# Editing a nanobody against a RelE/ParE family toxin

The target is a type II toxin-antitoxin system RelE/ParE family toxin from Cytophagales: MALQIIWTDEAKEEFRQTVAYLLDAFGDEVTEKHTDKLYHTLETLSQMPFIGKRHAEVPAIRQQVVRPYTVVCYTVVEEFLVVVNLKDSRKGGR

The starting binder is a nanobody (VHH) of 125 residues: QVQLVETGGGLVQTGGSLRLSCKASGRTSLLQATGWFRQAPGKERDFVAKIEVIPGDTTYADSVKGRFTISRDNASNMVYLLMNNLKPEDTAVYYCAAQKFSRSFVDFETSVNYWGQGTQVTVSS

Co-folded model of the target and the binder:
Amino acid sequence: MALQIIWTDEAKEEFRQTVAYLLDAFGDEVTEKHTDKLYHTLETLSQMPFIGKRHAEVPAIRQQVVRPYTVVCYTVVEEFLVVVNLKDSRKGGR
Amino acid sequence: QVQLVETGGGLVQTGGSLRLSCKASGRTSLLQATGWFRQAPGKERDFVAKIEVIPGDTTYADSVKGRFTISRDNASNMVYLLMNNLKPEDTAVYYCAAQKFSRSFVDFETSVNYWGQGTQVTVSS
């Protein structure tokens, strides 16, 4: 059974800023492709929530990479998949 | 780009109900929000309701809160406006509207990128 997806306020804003940035930097085609991947990844996580890598210090937090731009940080609470943050996957290096 | 097509308008009595539909086609993954505006004769186009594509949050104009419900079917790219307890003041052309993601805007009400053709709703006494 798929979990219901809910978002923290921080994650909502991070999503909005990520897509807006991609539109400005890379245009419609790249952004559409990435947004479609993100939607698909969230659907997959809602059905298979434990495939993301656990955070070593906060095991309830899991991370799933959506290449090349996004890391989805999430946790599971009862029947909910809670999107806690979206992080820029490129900020670790050049 | 994005094309929006409204259906479901018509004539209804005061106190009645009507459901409007908006089908979006094209590059719909670039849409941040979809919603409805209305324009009564001799008046400016007014915001009615919006729904954000992710995370699905809804916002309503004060004049329709508690009577109107906006919803979205992601699989079909359909957005619906269920209008209950209709009043003569609700008579207007209703337009589907969509907003593309952009860093430059924070308000749906002032930053619509795509408009439908409109559908007439008439509420009789």

The site is mostly helical. It offers the hydrophobic and aromatic side chains of Phe15, Val19, Ala20, Leu23 and Tyr39, along with Trp7 on a strand. The rest is polar: basic Lys12 and Arg16, neutral Thr31 and Thr35, and acidic Glu13, Asp24, Asp28, Glu29, Glu32 and Asp36. All structures and binding effects described here are computed, not observed. Numbering is sequential along each chain and follows no antibody scheme.

At the start, the binder's CDR1 pairs Arg27 with the target's Glu32, hydrogen bonds Ser29 to Asp36, and rests Leu30 on Asp28, Thr31 and Glu32. In CDR2, Ile54 lies against the target's Trp7, Phe15 and Tyr39, Pro55 against Trp7 and Lys12, and Asp57 forms a salt bridge with Lys12. In CDR3, Lys100 pairs with the target's Asp28, Phe101 covers Phe15, Arg16 and Val19, and Arg103 leans on Asp24.

Every edit is to the binder. Each mutant is made from, and compared with, the best design so far, called the incumbent.

## Gln32 to Val

Which direction does binding move with Gln32 to Val? Downward, the prediction says.

Gln32, in CDR1, only grazes the target's Arg16, yet with valine the binder cannot be placed on the target with confidence. So faint a contact does not explain the loss. Perhaps a short, branched, nonpolar side chain supports the loop less well than a longer polar one. The starting design remains the incumbent.

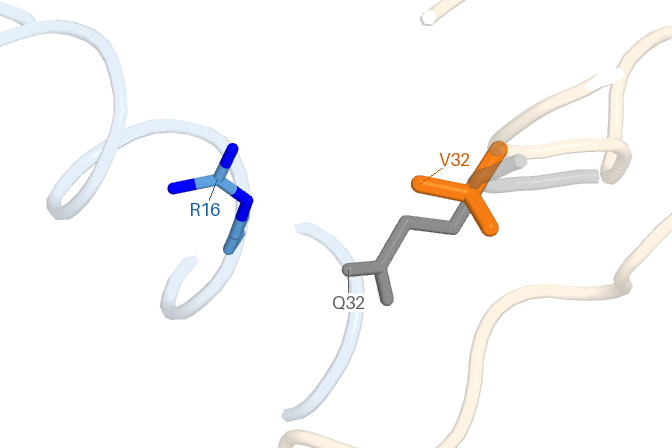
Gln32 to Val beside the target's Arg16, with the old side chain gray, the new one orange and target residues blue. Here and below, any dashes link polar atoms that lie close in one sampled model; the text follows the consensus of the predictions, so the two can differ.

## Phe101 to Ile

With Phe101 to Ile, is binding to the target tightened or loosened? Loosened, by the look of the model.

Phe101 in CDR3 spreads its ring over the target's Phe15, Arg16 and Val19. The isoleucine mutant has no reliably modelled binding position. Both residues are hydrophobic, so this patch probably needs the broad, flat face of a ring as well. Phenylalanine stays.

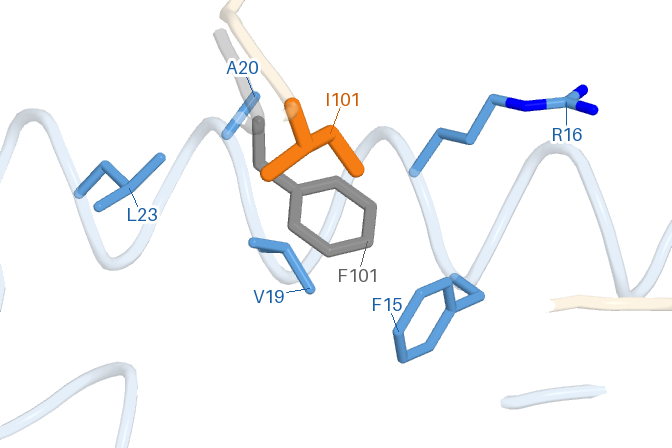
Phe101 to Ile, with the target's Phe15, Arg16, Val19, Ala20 and Leu23.

## Lys100 to Arg, Phe105 to Arg and Val106 to Arg

Can Lys100 to Arg, Phe105 to Arg and Val106 to Arg together be regarded as beneficial for engaging the target? Yes, they are predicted to be beneficial.

All three sit in CDR3. Arg100 keeps the salt bridge that lysine made with the target's Asp28. Phe105 had no lasting contact, whereas Arg105 pairs with the target's Glu13, though it also comes near the like charge of Arg16. Position 106 makes no stable contact as either residue.

The new salt bridge is a plausible source of the gain, and positive charge generally suits an acidic site, but this mutant cannot apportion the credit. All three arginines enter the incumbent.

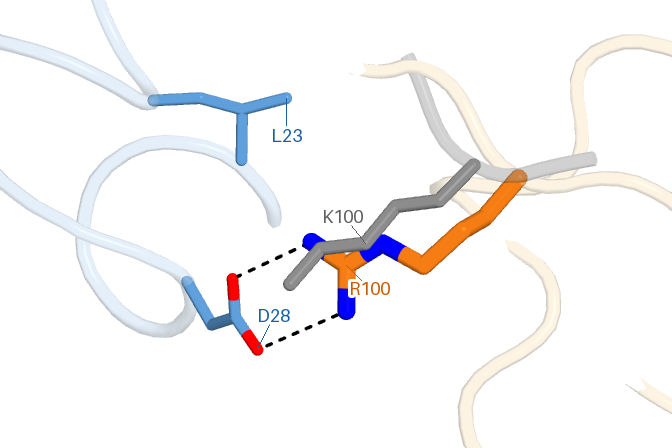
Lys100 to Arg, with the target's Leu23 and Asp28.

## Phe101 to Tyr

What is the verdict on Phe101 to Tyr? Favourable: computed binding improves.

In the incumbent, Phe101 touches the target's Phe15 and Val19 but no longer Arg16. Tyrosine keeps that packing and takes in Arg16 again, while the binder's Leu30 slips off Asp28. Unlike isoleucine, tyrosine preserves the ring, and its hydroxyl may suit a hydrophobic patch with a charged edge. Tyr101 is carried forward.

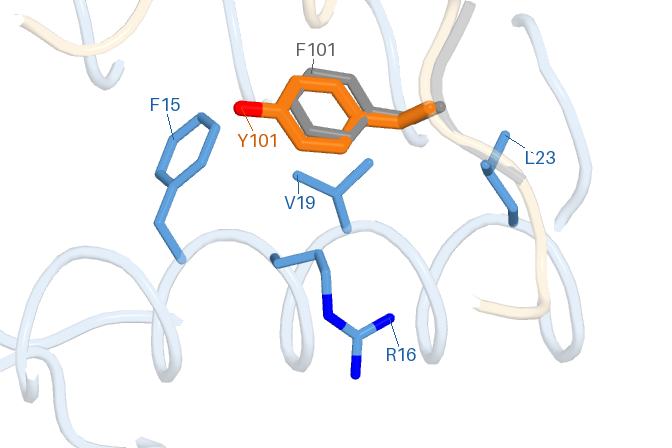
Phe101 to Tyr, with the target's Phe15, Arg16, Val19 and Leu23.

## Arg100 to Trp

Is the Arg100 to Trp mutant better, worse or a tie? Far worse, by prediction.

Arg100 forms a salt bridge with the target's Asp28, as lysine did before it. Tryptophan removes the charge and puts a rigid double ring in its place, and no dependable model of the complex results. The lost ion pair, the added bulk or both could be responsible. Arg100 is retained.

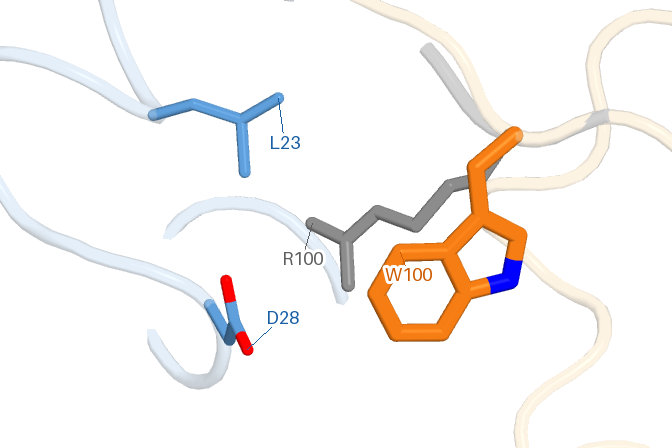
Arg100 to Trp, with the target's Leu23 and Asp28.

## Arg105 to Trp

Following Arg105 to Trp, how does the binder compare with the incumbent? It is expected to bind worse.

Arg105 pairs with the target's Glu13 and lies against Arg16. Trp105, like the original phenylalanine, finds no lasting partner, and the return of the binder's Leu30 to Asp28 does not make up for it. The salt bridge therefore seems worth more than any repulsion from Arg16 costs. Arginine stays.

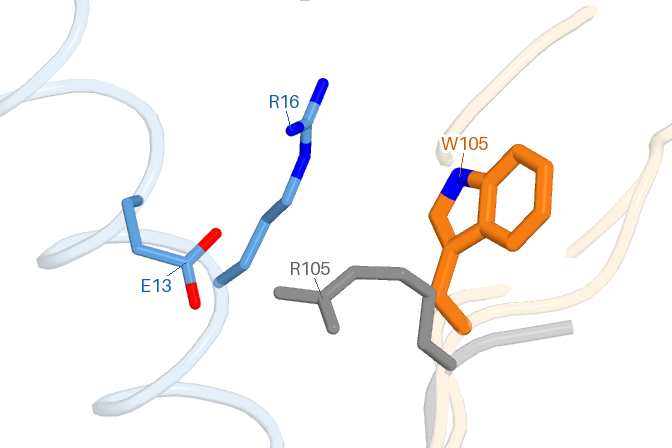
Arg105 to Trp, with the target's Glu13 and Arg16.

## Ser104 to Thr

Which direction does binding move with Ser104 to Thr? Nowhere; predicted binding stays about flat.

Serine and threonine at this CDR3 position both merely brush the target's Arg16. The added methyl group apparently has nothing to grip and nothing to collide with. The incumbent keeps Ser104.

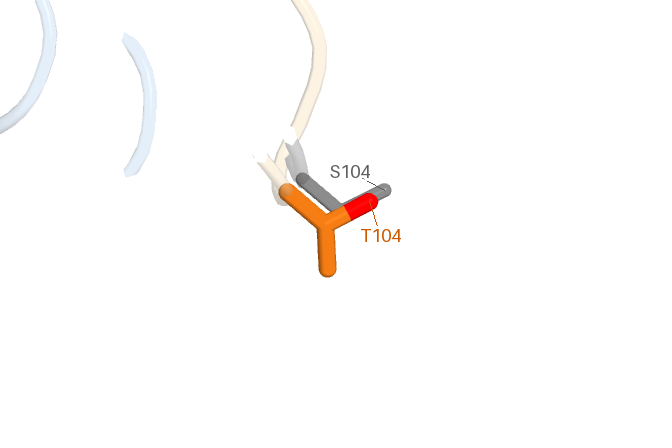
Ser104 to Thr, with no target residue near enough to be drawn.

## Leu30 to Thr

With Leu30 to Thr, is binding tightened or loosened? Loosened, according to the computation.

Leu30 in CDR1 rests on the target's Thr31 and Glu32. Threonine keeps Thr31 but exchanges Glu32 for Leu23, and the changes spread. The binder's Arg27 gains packing against Asp28 and Glu29, and Arg100 against Leu23. Meanwhile Arg103 loses a salt bridge to Asp24, and Arg105 comes away from Arg16.

Leucine's nonpolar bulk may set how the binder sits on the helices, so that replacing it disturbs even CDR3. The edit is dropped.

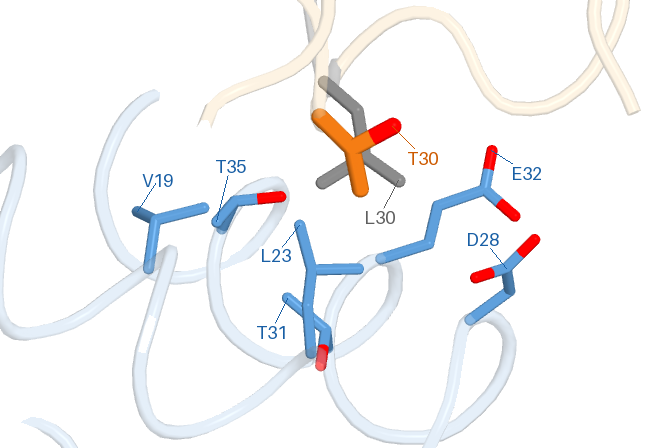
Leu30 to Thr among the target's Val19, Leu23, Asp28, Thr31, Glu32 and Thr35.

## Arg27 to Lys

Can Arg27 to Lys be regarded as beneficial? No, it is modelled as more or less inconsequential.

Arg27 in CDR1 both lies along the target's Glu32 and forms a salt bridge with it. Lysine keeps the packing without the bridge. That particular ion pair may contribute little, or a positive charge near the acidic surface may be enough. The incumbent keeps arginine.

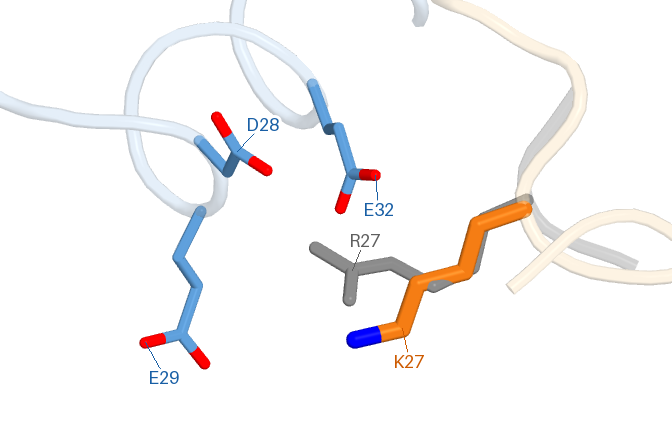
Arg27 to Lys, with the target's Asp28, Glu29 and Glu32.

## Ile54 to Tyr

What is the verdict on Ile54 to Tyr? Unfavourable, with weaker predicted binding.

In the incumbent, Ile54 of CDR2 nestles among the target's Trp7, Lys12, Phe15 and Tyr39. Tyrosine holds on to Trp7 and Tyr39 and reaches Leu42, but gives up Lys12 and Phe15. Elsewhere, the binder's Leu30 regains Asp28. Although the surroundings are aromatic, the long ring seems to fit less well than a compact branched side chain. Isoleucine remains.

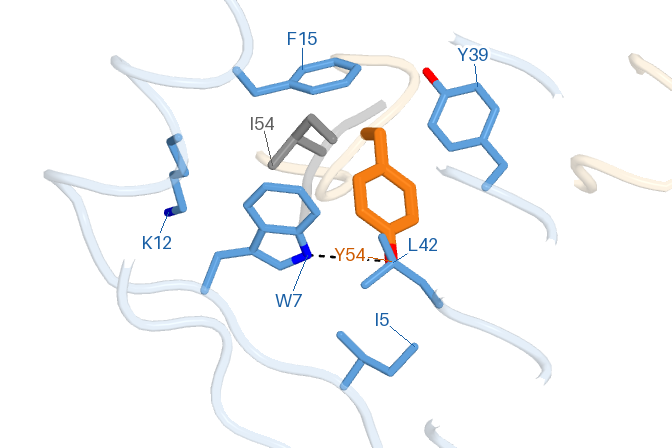
Ile54 to Tyr, with the target's Ile5, Trp7, Lys12, Phe15, Tyr39 and Leu42.

## Pro55 to Gly

Is the Pro55 to Gly mutant better, worse or a tie? Far better, in the prediction.

The incumbent's Pro55, in CDR2, makes a backbone hydrogen bond to the target's Lys12. Glycine only skims Trp7 and Lys12, while over in CDR1 the binder's Ser29 gains a hydrogen bond to Thr35.

The local contacts do not account for so large a gain. Proline restricts the backbone and glycine frees it, so the loop may relax and let the binder settle more closely elsewhere. This mutant becomes the incumbent.

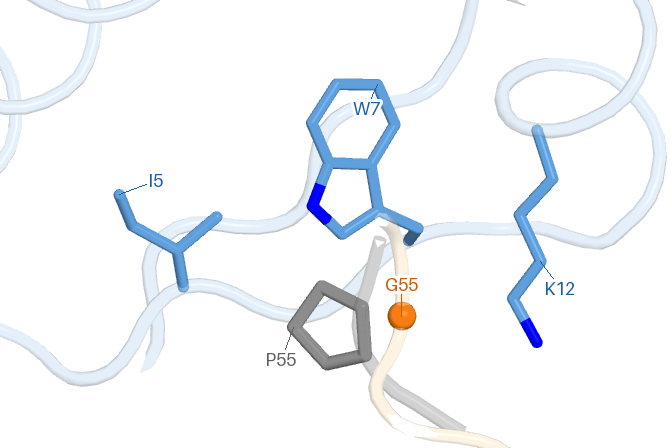
Pro55 to Gly, with the target's Ile5, Trp7 and Lys12.

## Gln32 to Glu, Ile54 to Val and Asn113 to Asp

Following Gln32 to Glu, Ile54 to Val and Asn113 to Asp, how does the binder compare with the incumbent? It is predicted to bind comparably.

Glu32 grazes the target's Arg16 just as glutamine did, with no salt bridge despite the opposite charges. Val54 preserves isoleucine's packing with Trp7, Lys12, Phe15 and Tyr39. Position 113 in CDR3 has no steady hold on the target before or after. Each edit roughly conserves shape, which may explain the tie, though opposing effects could be cancelling. None is kept.

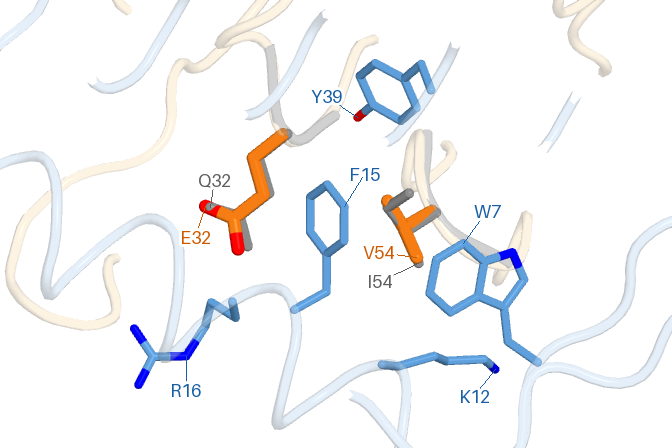
Ile54 to Val and Gln32 to Glu, with the target's Trp7, Lys12, Phe15, Arg16 and Tyr39.

## Ser104 to Lys

Which direction does binding move with Ser104 to Lys? Hardly at all, as modelled.

Lysine, like serine and threonine, makes only glancing contact with the target's Arg16. The position is probably too peripheral for size or charge to matter much, and a positive charge without an acidic partner brings no evident benefit. Serine stays.

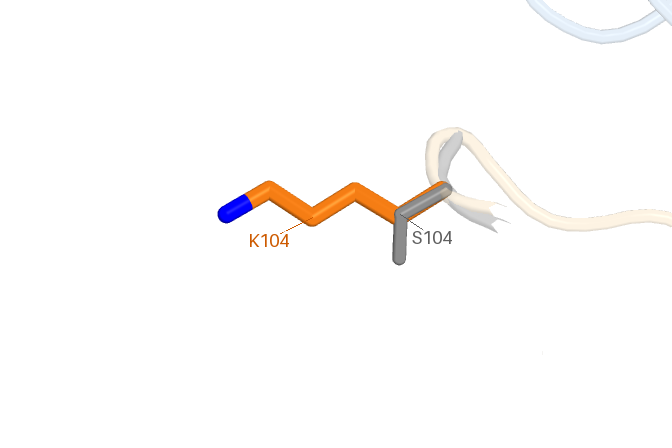
Ser104 to Lys, with no target residue within drawing range.

## Ile54 to Leu

With Ile54 to Leu, is binding tightened or loosened? Loosened, the model suggests.

Leucine meets the same target residues as isoleucine, namely Trp7, Lys12, Phe15 and Tyr39, so the contacts leave the loss unexplained. Shape offers a possible reason. Isoleucine and valine branch at the beta carbon, next to the backbone, while leucine and tyrosine do not. That early branch may fit the site or steady the loop. Ile54 is retained.

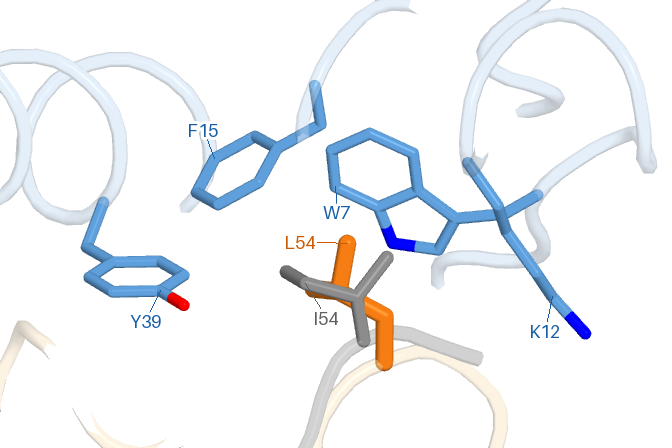
Ile54 to Leu, with the target's Trp7, Lys12, Phe15 and Tyr39.

## Leu30 to Lys

Can Leu30 to Lys be regarded as beneficial? No, it is computed to be detrimental.

Lysine abandons leucine's packing on the target's Thr31 and Glu32, touching Leu23 and forming a salt bridge with Asp28. The binder's Arg100 loses its own bridge to Asp28, so one ion pair simply replaces another. Ser29 also loses its hydrogen bonds to Thr35. New packing of Ser29 on Glu32, and of Arg27 on Asp28 and Glu29, does not compensate.

As with threonine, a polar replacement appears to unseat the binder. Leucine stays.

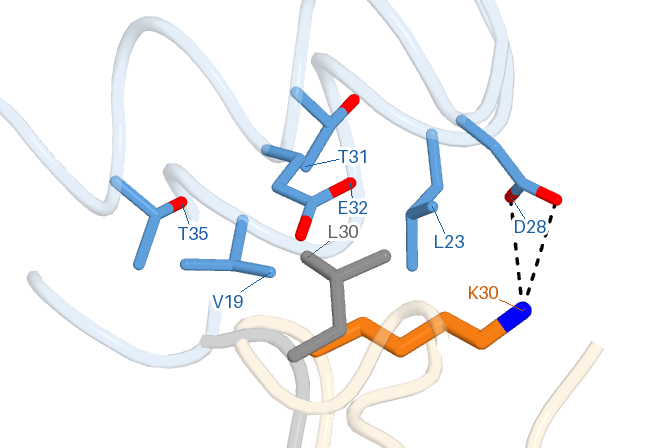
Leu30 to Lys among the target's Val19, Leu23, Asp28, Thr31, Glu32 and Thr35.

## Ser29 to Tyr, Gln32 to Ile and Tyr101 to Leu

What is the verdict on Ser29 to Tyr, Gln32 to Ile and Tyr101 to Leu? Strongly unfavourable, with much weaker predicted binding.

In the incumbent, Ser29 hydrogen bonds to the target's Thr35 and Asp36, Gln32 brushes Arg16, and Tyr101 covers Phe15, Arg16 and Val19. The mutant yields no trustworthy bound arrangement. Tyr29 may be too bulky for serine's place, while Ile32 and Leu101 resemble the earlier Val32 and Ile101, each unfavourable alone. The blame cannot be divided, and none of the edits is adopted.

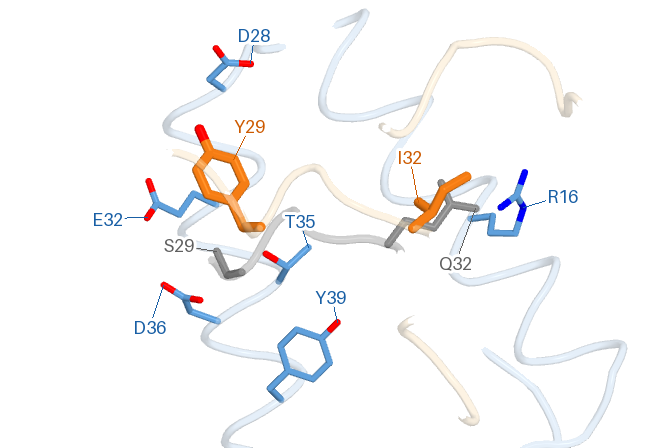
Ser29 to Tyr and Gln32 to Ile, with the target's Arg16, Asp28, Glu32, Thr35, Asp36 and Tyr39.

## The resulting design

The best design overall carries Pro55 to Gly, Lys100 to Arg, Phe101 to Tyr, Phe105 to Arg and Val106 to Arg. It is predicted to bind far better than the start, and its interface is modelled with confidence.

Its sequence is: QVQLVETGGGLVQTGGSLRLSCKASGRTSLLQATGWFRQAPGKERDFVAKIEVIGGDTTYADSVKGRFTISRDNASNMVYLLMNNLKPEDTAVYYCAAQRYSRSRRDFETSVNYWGQGTQVTVSS

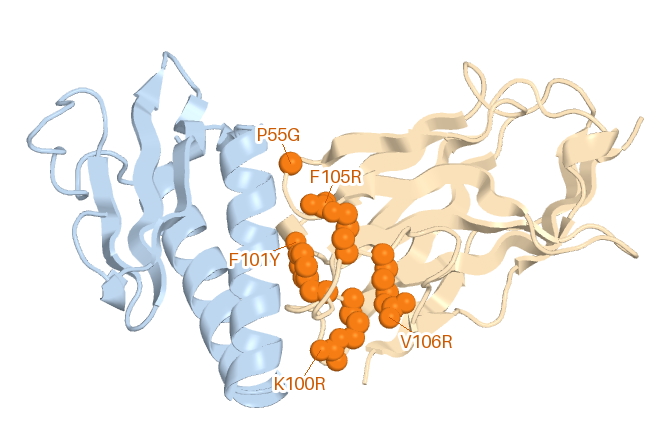
The whole final complex, with the target pale blue, the binder pale orange and the side chains that differ from the start as orange spheres.

## What this target wants from a binder

The predictions favor nonpolar side chains of particular shapes. Binder position 101 does best with an aromatic ring, preferably tyrosine, over the target's Phe15, Arg16 and Val19. Position 54 suits isoleucine, and possibly valine, among Trp7, Lys12, Phe15 and Tyr39. Position 30 prefers leucine against Thr31 and Glu32. Glycine is strongly favored over proline at 55.

Around these, the predictions favor charges with definite partners: the binder's Arg100 with the target's Asp28, and Arg105 with Glu13. The modelled interface also pairs the binder's Arg103 with Asp24 and Asp57 with Lys12, and hydrogen bonds Ser29 to Thr35 and Asp36, although none of these was edited alone. Position 27 accepts arginine or lysine, and 104 accepts serine, threonine or lysine.

The predictions argue against tryptophan at 100 or 105, aliphatic residues at 101, leucine or tyrosine at 54, threonine or lysine at 30, and branched hydrophobic residues at 32. On this target, a new contact seems to help only if the binder keeps its seat on the rest of the site.